# Shaping a nanobody against a cyanobacterial phosphohydrolase

The target is a phosphohydrolase from Cyanophyceae, possibly a single domain of the full protein.

Target sequence: MFETVEDAIALLESLSAPAQLVQHHRLVAEAALELVKQLHHLFPEFAFNRQLVLVGAALHDVGKIQHKNEISGSGNHHERDGEKLLLSLDLLPEIARFCRTHAQWHSIDATTEDWLVALADTLWKGCRKQELEAKIIDAIAKQTGKDFWDVFIAADSLFEAIADCGQERLSRSLL

Starting nanobody: EVQLVESGGGLVQAGGSLRLSCVASGITVETAWLAWYRQPPGNERDWVATIINRGATYADSVKGRFTVSRDNAKNTLYLQMNSLEPEDTATYYCWDIRNRIWGQGTLVTVSS

Folding the sequences together gives this model.
Amino acid sequence: MFETVEDAIALLESLSAPAQLVQHHRLVAEAALELVKQLHHLFPEFAFNRQLVLVGAALHDVGKIQHKNEISGSGNHHERDGEKLLLSLDLLPEIARFCRTHAQWHSIDATTEDWLVALADTLWKGCRKQELEAKIIDAIAKQTGKDFWDVFIAADSLFEAIADCGQERLSRSLL
Amino acid sequence: EVQLVESGGGLVQAGGSLRLSCVASGITVETAWLAWYRQPPGNERDWVATIINRGATYADSVKGRFTVSRDNAKNTLYLQMNSLEPEDTATYYCWDIRNRIWGQGTLVTVSS
Repeated sequence: MFETVEDAIALLESLSAPAQLVQHHRLVAEAALELVKQLHHLFPEFAFNRQLVLVGAALHDVGKIQHKNEISGSGNHHERDGEKLLLSLDLLPEIARFCRTHAQWHSIDATTEDWLVALADTLWKGCRKQELEAKIIDAIAKQTGKDFWDVFIAADSLFEAIADCGQERLSRSLL
Repeated sequence: EVQLVESGGGLVQAGGSLRLSCVASGITVETAWLAWYRQPPGNERDWVATIINRGATYADSVKGRFTVSRDNAKNTLYLQMNSLEPEDTATYYCWDIRNRIWGQGTLVTVSS
């Protein structure tokens, strides 16, 4: 079954997610959309499932509905319980897994889509993660046959451009 | 035009059972994303259950007592409510998640 960002947002609202949690997912999905658009523009041979990344970004923290103290506080119970919640609604496992994998991007089982969701979840608020970015740059270089450093220069500029909008996105997250 | 019409509410004794219906038009219940909410007297509307695809999830307060289901031939969503408690007293609404349409509601009163 194929889901859209608007479907993901509608699901969150239907489960009575707090307004700040819904807005968080909108803003992460916004960053993910810019990321996937610009990656396609810069590296058209770099293949990944764009819609899966967008939906994953829009659902990654859904488990916080069951762990509301983790919306603004520390904790990771929402990761496993978010995956379980989405599976209980018969969503595809490849969608549901983002609830867990966005925080486990260092795992040997992590996919390119896992890395991109995790990166959107960092860039949206203006933060950079050098190790995560390097994994994505390596994947681009391998798939396109381009030199690592040529990919790095273009990708670093892209990641910085998305991160530069982070303060504006954070100002909207308090709505 | 999407319309949802709830029915089946009424007065029931504690420990009893009741089945609510939500008849839909303008959508196909088989593929729709649907939910039940309830509004206790003098309180905010609370989520009860959601059905998407072949899966359903429930609020903790109703797990094991309430079951949501579809009758695709009648284009109808059901809420089977068992082991009813006075705290289940509310107006029950069905909700079309994607179209953001509420039904009119049906009142359930659970007496001691």

The site combines a helix running through target Asp7, Ala10, Leu11, Glu13, Ser14 and Leu15 with a second stretch holding Leu85, Ser88, Leu89 and Asp90. Numbering is sequential along each chain, with no antibody scheme, and CDR1 to CDR3 are the nanobody's binding loops.

Every structure and binding outcome here is computed rather than measured. Each mutant is made from the best design so far, the incumbent, and compared with it. All mutations are in the binder.

## 1. W33N and R54N

In which direction do W33N and R54N push predicted binding?

Result: Sharply downward. In the starting design, Trp33 of CDR1 rests on target Asp7 and Leu11, while Arg54 of CDR2 only grazes target Asp90. The mutant has no reliable placement. Losing the broad indole ring is a plausible cause, though the mutations are not separated.

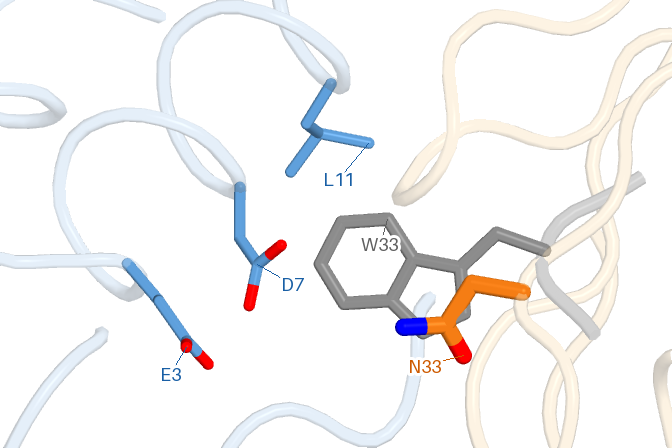
W33N near target Glu3, Asp7 and Leu11, with the old side chain gray, the new one orange and target residues blue. The close-ups each come from a single predicted structure, whose polar contacts are dashed; only those that persist from model to model count as bonds in the text.

## 2. N53S, R54K and R100N

Is the N53S, R54K, R100N mutant worth synthesizing for tighter binding?

Result: No, it is predicted to bind worse. Binder Asn53 hydrogen-bonds to the backbone of target Asp90, and Arg100 in CDR3 forms a salt bridge with target Glu13. Lys54 keeps its charge, but serine shortens the reach at 53 and Asn100 is neutral. Either loss might explain why the model cannot settle on a pose.

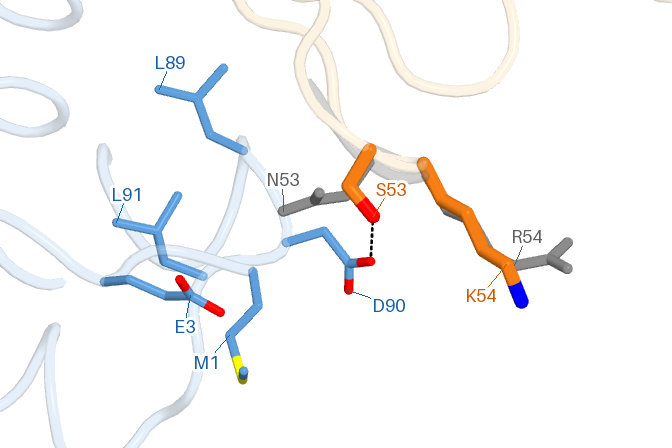
N53S and R54K near target Leu89, Asp90 and Leu91.

## 3. N53L and R54T

Could you tell me whether N53L and R54T improve predicted affinity?

Result: No, predicted affinity drops, and the docking is uncertain. Leucine resembles asparagine in size but lacks its hydrogen-bonding amide, so it may suit target Asp90 poorly. Thr54 also removes a positive charge near that acid.

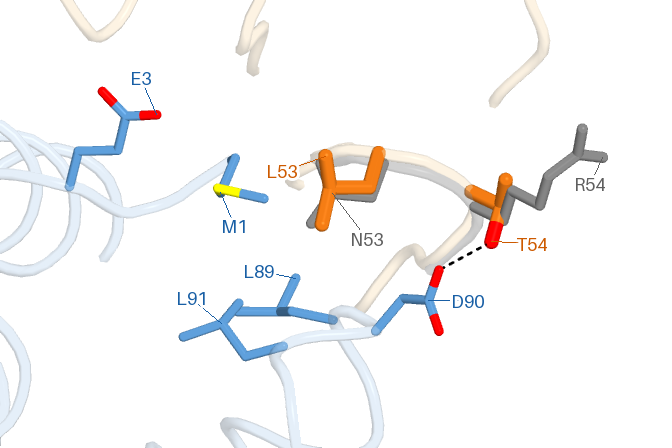
N53L and R54T beside target Leu89, Asp90 and Leu91.

## 4. I52V and I97V

Is the I52V, I97V mutant a stronger predicted binder than the incumbent?

Result: Yes, stronger, and both mutations carry forward. Binder Ile52 only skims the target's leucines, whereas Val52 packs against Leu89. In CDR3, Val97 covers target Ala10 and Ser14 as isoleucine does.

Binder Thr50 and Asn53 gain hydrogen bonds to the backbones of target Ser14 and Leu89, while those from binder Tyr37 to target Ser16 and binder Ala56 to target Ser88 disappear. This suggests a reseating of the interface, which neither mutation can claim alone.

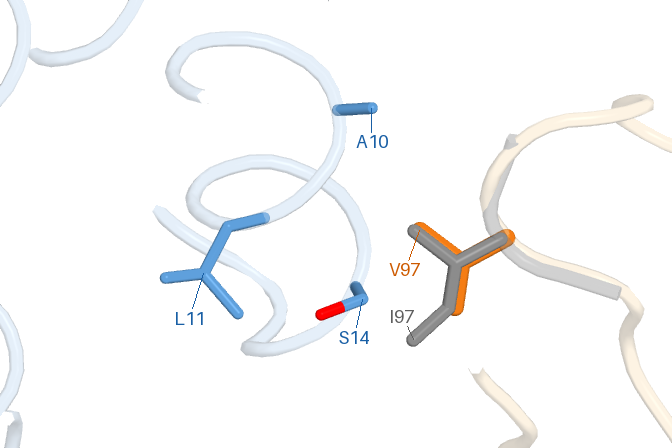
I97V against target Ala10, Leu11 and Ser14.

## 5. A32S and R100K

Which way do A32S and R100K move predicted binding?

Result: Nowhere; it stays about level, and the incumbent remains. Position 32 in CDR1 has no lasting contact as either residue. Binder Lys100 keeps the salt bridge to target Glu13 and no longer sits close to the like-charged target Arg26. Either positive side chain appears able to serve here.

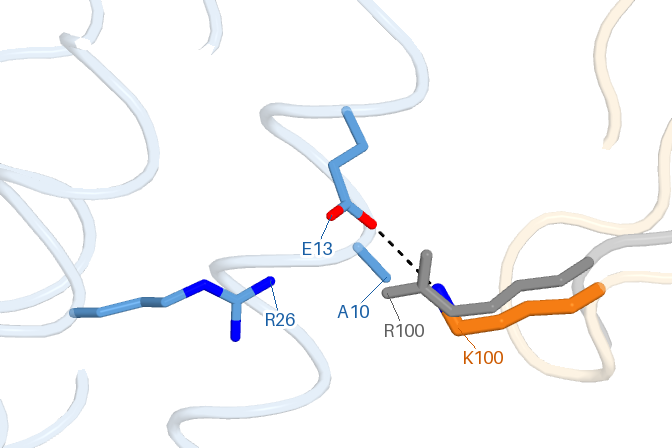
R100K with target Ala10, Glu13 and Arg26.

## 6. W33Y and R98F

If tighter binding is the goal, is the W33Y, R98F mutant worth making?

Result: No, it is expected to bind far worse. The incumbent's Trp33 lies on target Phe2 and Asp7, and its Arg98 in CDR3 pairs with Asp7. The mutant shrinks one ring and replaces the charge with another ring, which probably suits this acidic spot poorly. No dependable pose emerges.

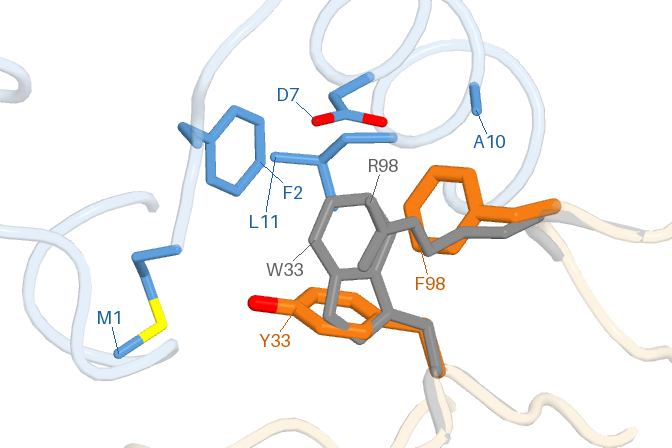
W33Y and R98F laid onto the earlier design's pose, near target Phe2, Asp7 and Leu11.

## 7. T50L, R54N and R100K

Would you tell me whether T50L, R54N and R100K raise predicted affinity?

Result: No, predicted affinity falls. In the incumbent, Thr50 of CDR2 bonds to the backbone of target Ser14 and touches Leu15, while Arg54 leans on target Asp90. Leucine gives up the hydroxyl and asparagine the charge; Lys100 seems tolerated in mutant 5. With the placement unresolved, contacts cannot identify the cause.

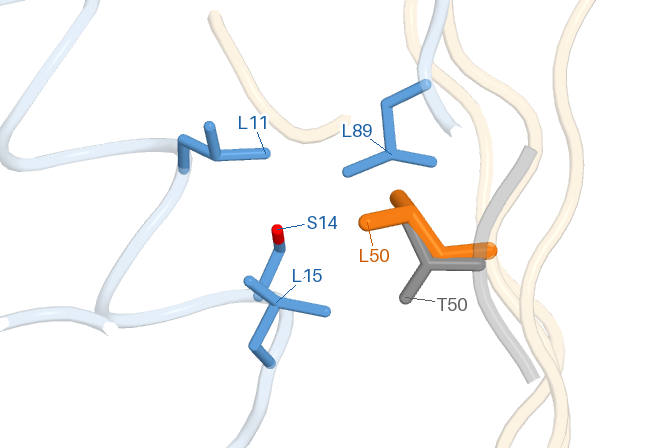
T50L among target Leu11, Ser14, Leu15 and Leu89.

## 8. G55D and R100K

Is the G55D, R100K mutant predicted to bind more strongly than the incumbent?

Result: No, far more weakly, with no trustworthy pose. Gly55 in CDR2 brushes target Ser88, Leu89 and Asp90. Given mutant 5, G55D is the likelier culprit: it adds a side chain where there may be little room, and a negative charge near Asp90.

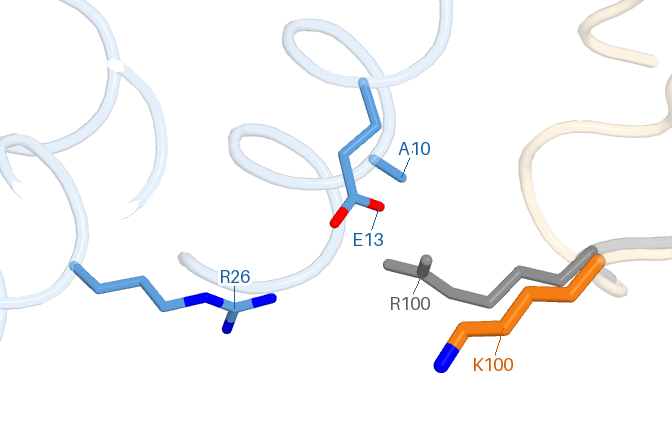
R100K laid onto the earlier design's pose, near target Ala10, Glu13 and Arg26.

## 9. R54M and G55F

In which direction do R54M and G55F shift predicted binding?

Result: Steeply downward, and the model cannot place the mutant. Methionine removes the charge that binder Arg54 holds against target Asp90, and phenylalanine adds bulk at 55. The loop may need glycine's small size or backbone freedom.

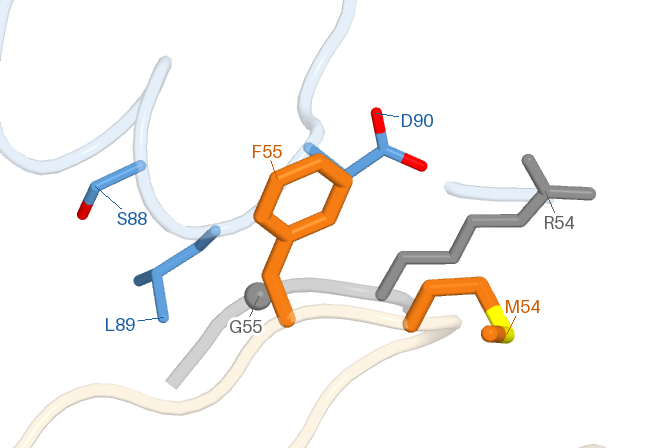
R54M and G55F beside target Ser88, Leu89 and Asp90.

## 10. V52P and R98N

Does the V52P, R98N mutant merit synthesis as a tighter binder?

Result: No, its predicted binding is far worse and its position unclear. Binder Val52 sits against target Leu89, and proline could distort the backbone supporting that contact. Asparagine cannot reproduce the salt bridge from binder Arg98 to target Asp7. Either change could be responsible.

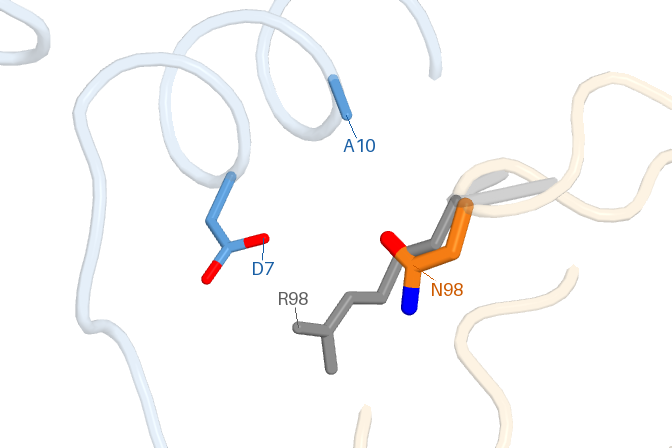
R98N laid onto the earlier design's pose, near target Asp7 and Ala10.

## 11. T50L, A56G and V97T

Can you say whether T50L, A56G and V97T improve predicted affinity?

Result: No, predicted affinity drops steeply, leaving no convincing pose. Leu50 again removes the hydroxyl near target Ser14. Gly56 may loosen CDR2 where alanine grazes target Ser88 and Leu89, and Thr97 puts a polar group where valine covers target Ala10 and Ser14. Their effects cannot be separated.

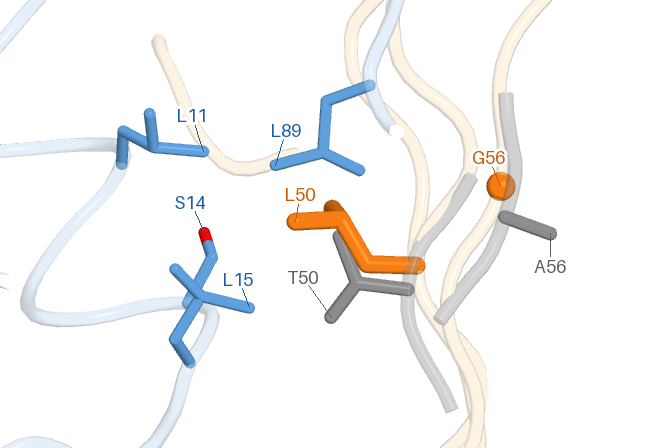
T50L and A56G near target Leu11, Ser14, Leu15 and Leu89.

## 12. R54N, T57L and V97I

Is the R54N, T57L, V97I mutant a stronger predicted binder than the incumbent?

Result: Yes, stronger, and it becomes the incumbent. Where binder Arg54 simply leans on target Asp90, Asn54 hydrogen-bonds to it through both backbone and side chain. Leu57 in CDR2 meets target Leu85 and Leu89 as threonine does, but offers a larger, wholly nonpolar surface. The restored Ile97 still covers target Ala10 and Ser14.

Better matching in CDR2 may explain the gain. R54N also appears in mutants 1 and 7, so it guarantees nothing by itself.

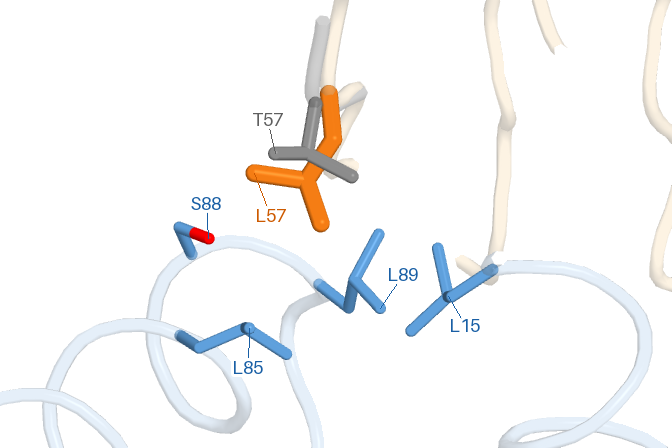
T57L against target Leu15, Leu85, Ser88 and Leu89.

## 13. G55P and R98Y

Where do G55P and R98Y send predicted binding?

Result: Far downward, without a reliable pose. Proline restricts the backbone at binder position 55, next to target Ser88 to Asp90. Tyrosine replaces the positive Arg98 that lies along target Asp7. Both glycine and arginine look useful, though neither is tested alone.

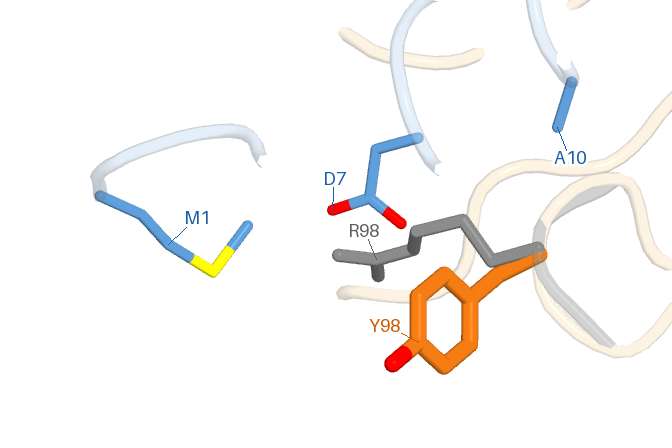
R98Y laid onto the earlier design's pose, near target Met1, Asp7 and Ala10.

## 14. W33F and N53R

Is the W33F, N53R mutant worth synthesizing for a tighter hold?

Result: No, it is predicted to bind far worse. The modelled nanobody moves to another surface. Phe33 meets target Phe152, Ile153 and Asp156, in place of tryptophan's Glu3, Asp7 and Leu11. Arg53 trades asparagine's bond to target Asp90 for a salt bridge with Asp156, close to the like-charged Arg128. New contacts need not mean a better interface.

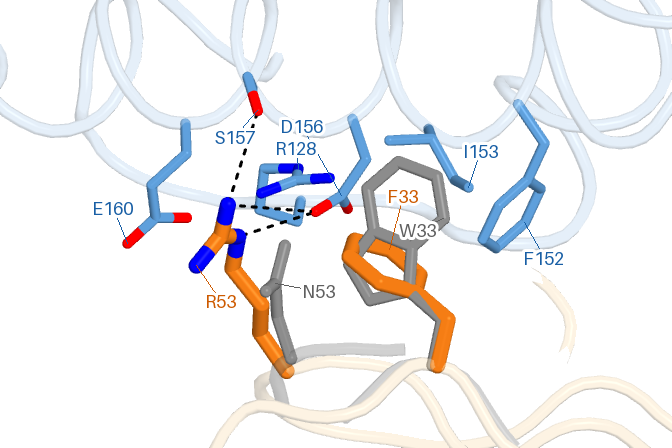
W33F and N53R with the old binder laid onto the new pose, near target Arg128, Phe152, Ile153 and Asp156.

## 15. W33R and A56W

Could you tell me if W33R and A56W improve predicted affinity?

Result: No, predicted affinity falls sharply, and no clear pose forms. Arg33 could in principle complement target Glu3 and Asp7, but it sacrifices the flat ring that also covers Leu11. Trp56 may crowd target Ser88 and Leu89, which alanine only brushes.

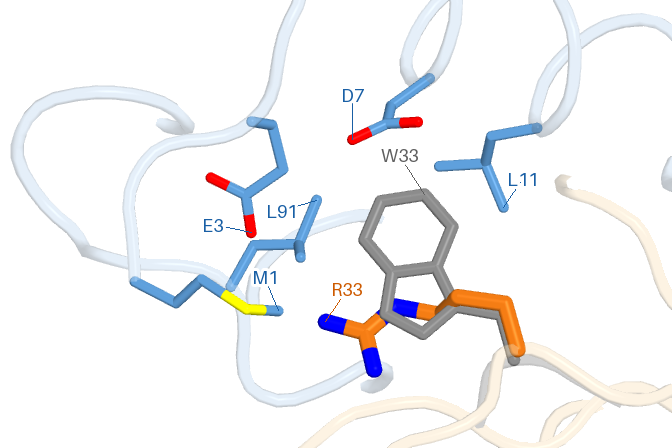
W33R laid onto the earlier design's pose, near target Glu3, Asp7 and Leu11.

## 16. T50L and V52L

Is the T50L, V52L mutant predicted to bind more strongly than the incumbent?

Result: Yes, far more strongly, and both mutations are kept. Binder Thr50 has only glancing contacts by this stage, whereas Leu50 packs against target Leu15. Leu52 reaches target Leu11 as well as Leu89. Binder Asp46 and Trp95 gain hydrogen bonds to target Ser16 and Ser14, and Trp47 to the backbone of Leu15, although Asn54 loses its side-chain bond to Asp90.

The leucines plausibly fill the hydrophobic patch together. T50L also occurs in mutants 7 and 11, so its value may depend on the accompanying residues.

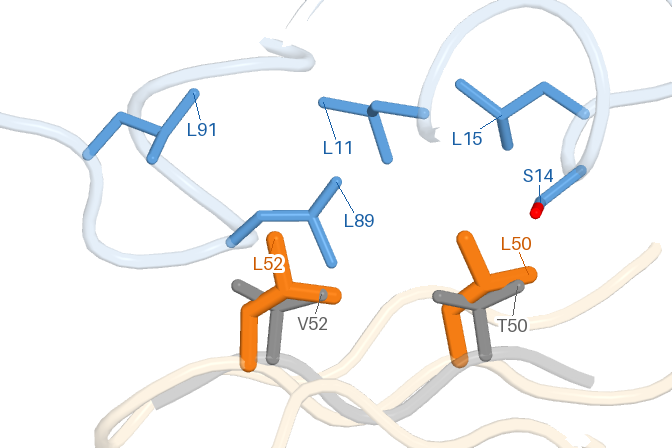
T50L and V52L among target Leu11, Ser14, Leu15, Leu89 and Leu91.

## 17. N53S and N54S

In which direction do N53S and N54S push predicted binding?

Result: Sharply downward. Binder Ser54 still hydrogen-bonds to target Asp90, but Ser53 loses asparagine's hold on that residue and merely grazes Met1. Binder Trp47 also loses its bond to the backbone of target Leu15. Serine may be too short at 53, though the second mutation could contribute.

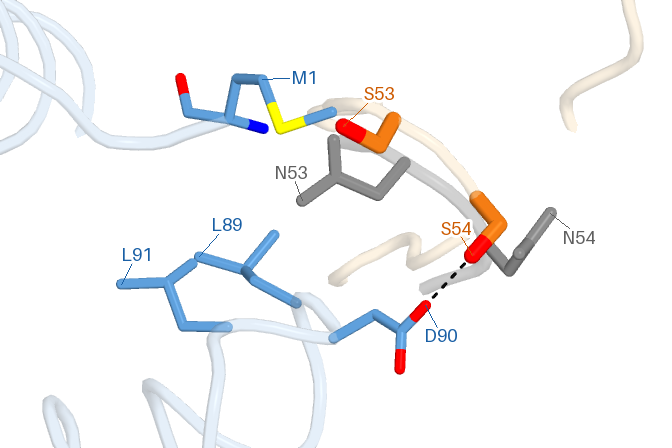
N53S and N54S near target Met1, Leu89, Asp90 and Leu91.

## The best design

Mutant 16 is the overall best, with a confidently modelled interface and far better predicted binding than the start. Its net mutations are T50L, I52L, R54N and T57L.

Final nanobody: EVQLVESGGGLVQAGGSLRLSCVASGITVETAWLAWYRQPPGNERDWVALILNNGALYADSVKGRFTVSRDNAKNTLYLQMNSLEPEDTATYYCWDIRNRIWGQGTLVTVSS

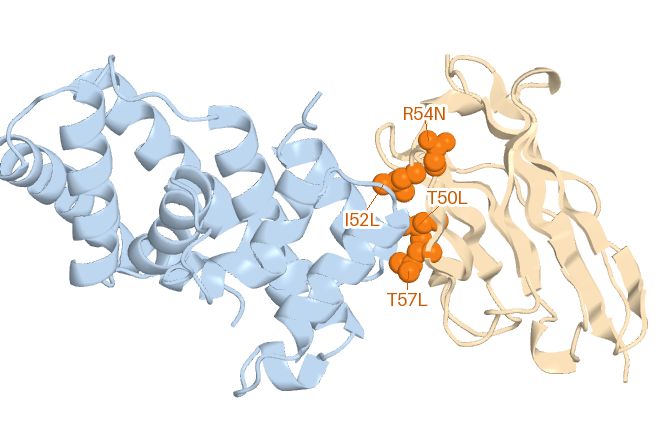
The final complex, with the target pale blue, the binder pale orange and side chains that differ from the start as orange spheres.

## What this target wants

The predictions favor leucines at binder positions 50, 52 and 57, facing target Leu11, Leu15, Leu85 and Leu89, and isoleucine or valine at 97 over Ala10 and Ser14. Beside this nonpolar core, they favor binder Asn53 and Asn54 at target Asp90, with Gly55 and Ala56 keeping the loop compact. Binder Tyr37, Asp46, Trp47 and Trp95 supply hydrogen bonds along target Ser14 to Ser16.

At the acidic end, the models favor binder Trp33 over target Glu3 and Asp7, and Arg98 pairing with Glu3 while lying along Asp7. Position 100 appears to want a positive side chain for target Glu13.

The predictions argue against replacing binder Trp33, Asn53, Gly55 or Arg98, and against proline at 52. Because every mutant combines mutations, these preferences are inferences, and a residue that fares poorly in one combination may suit another.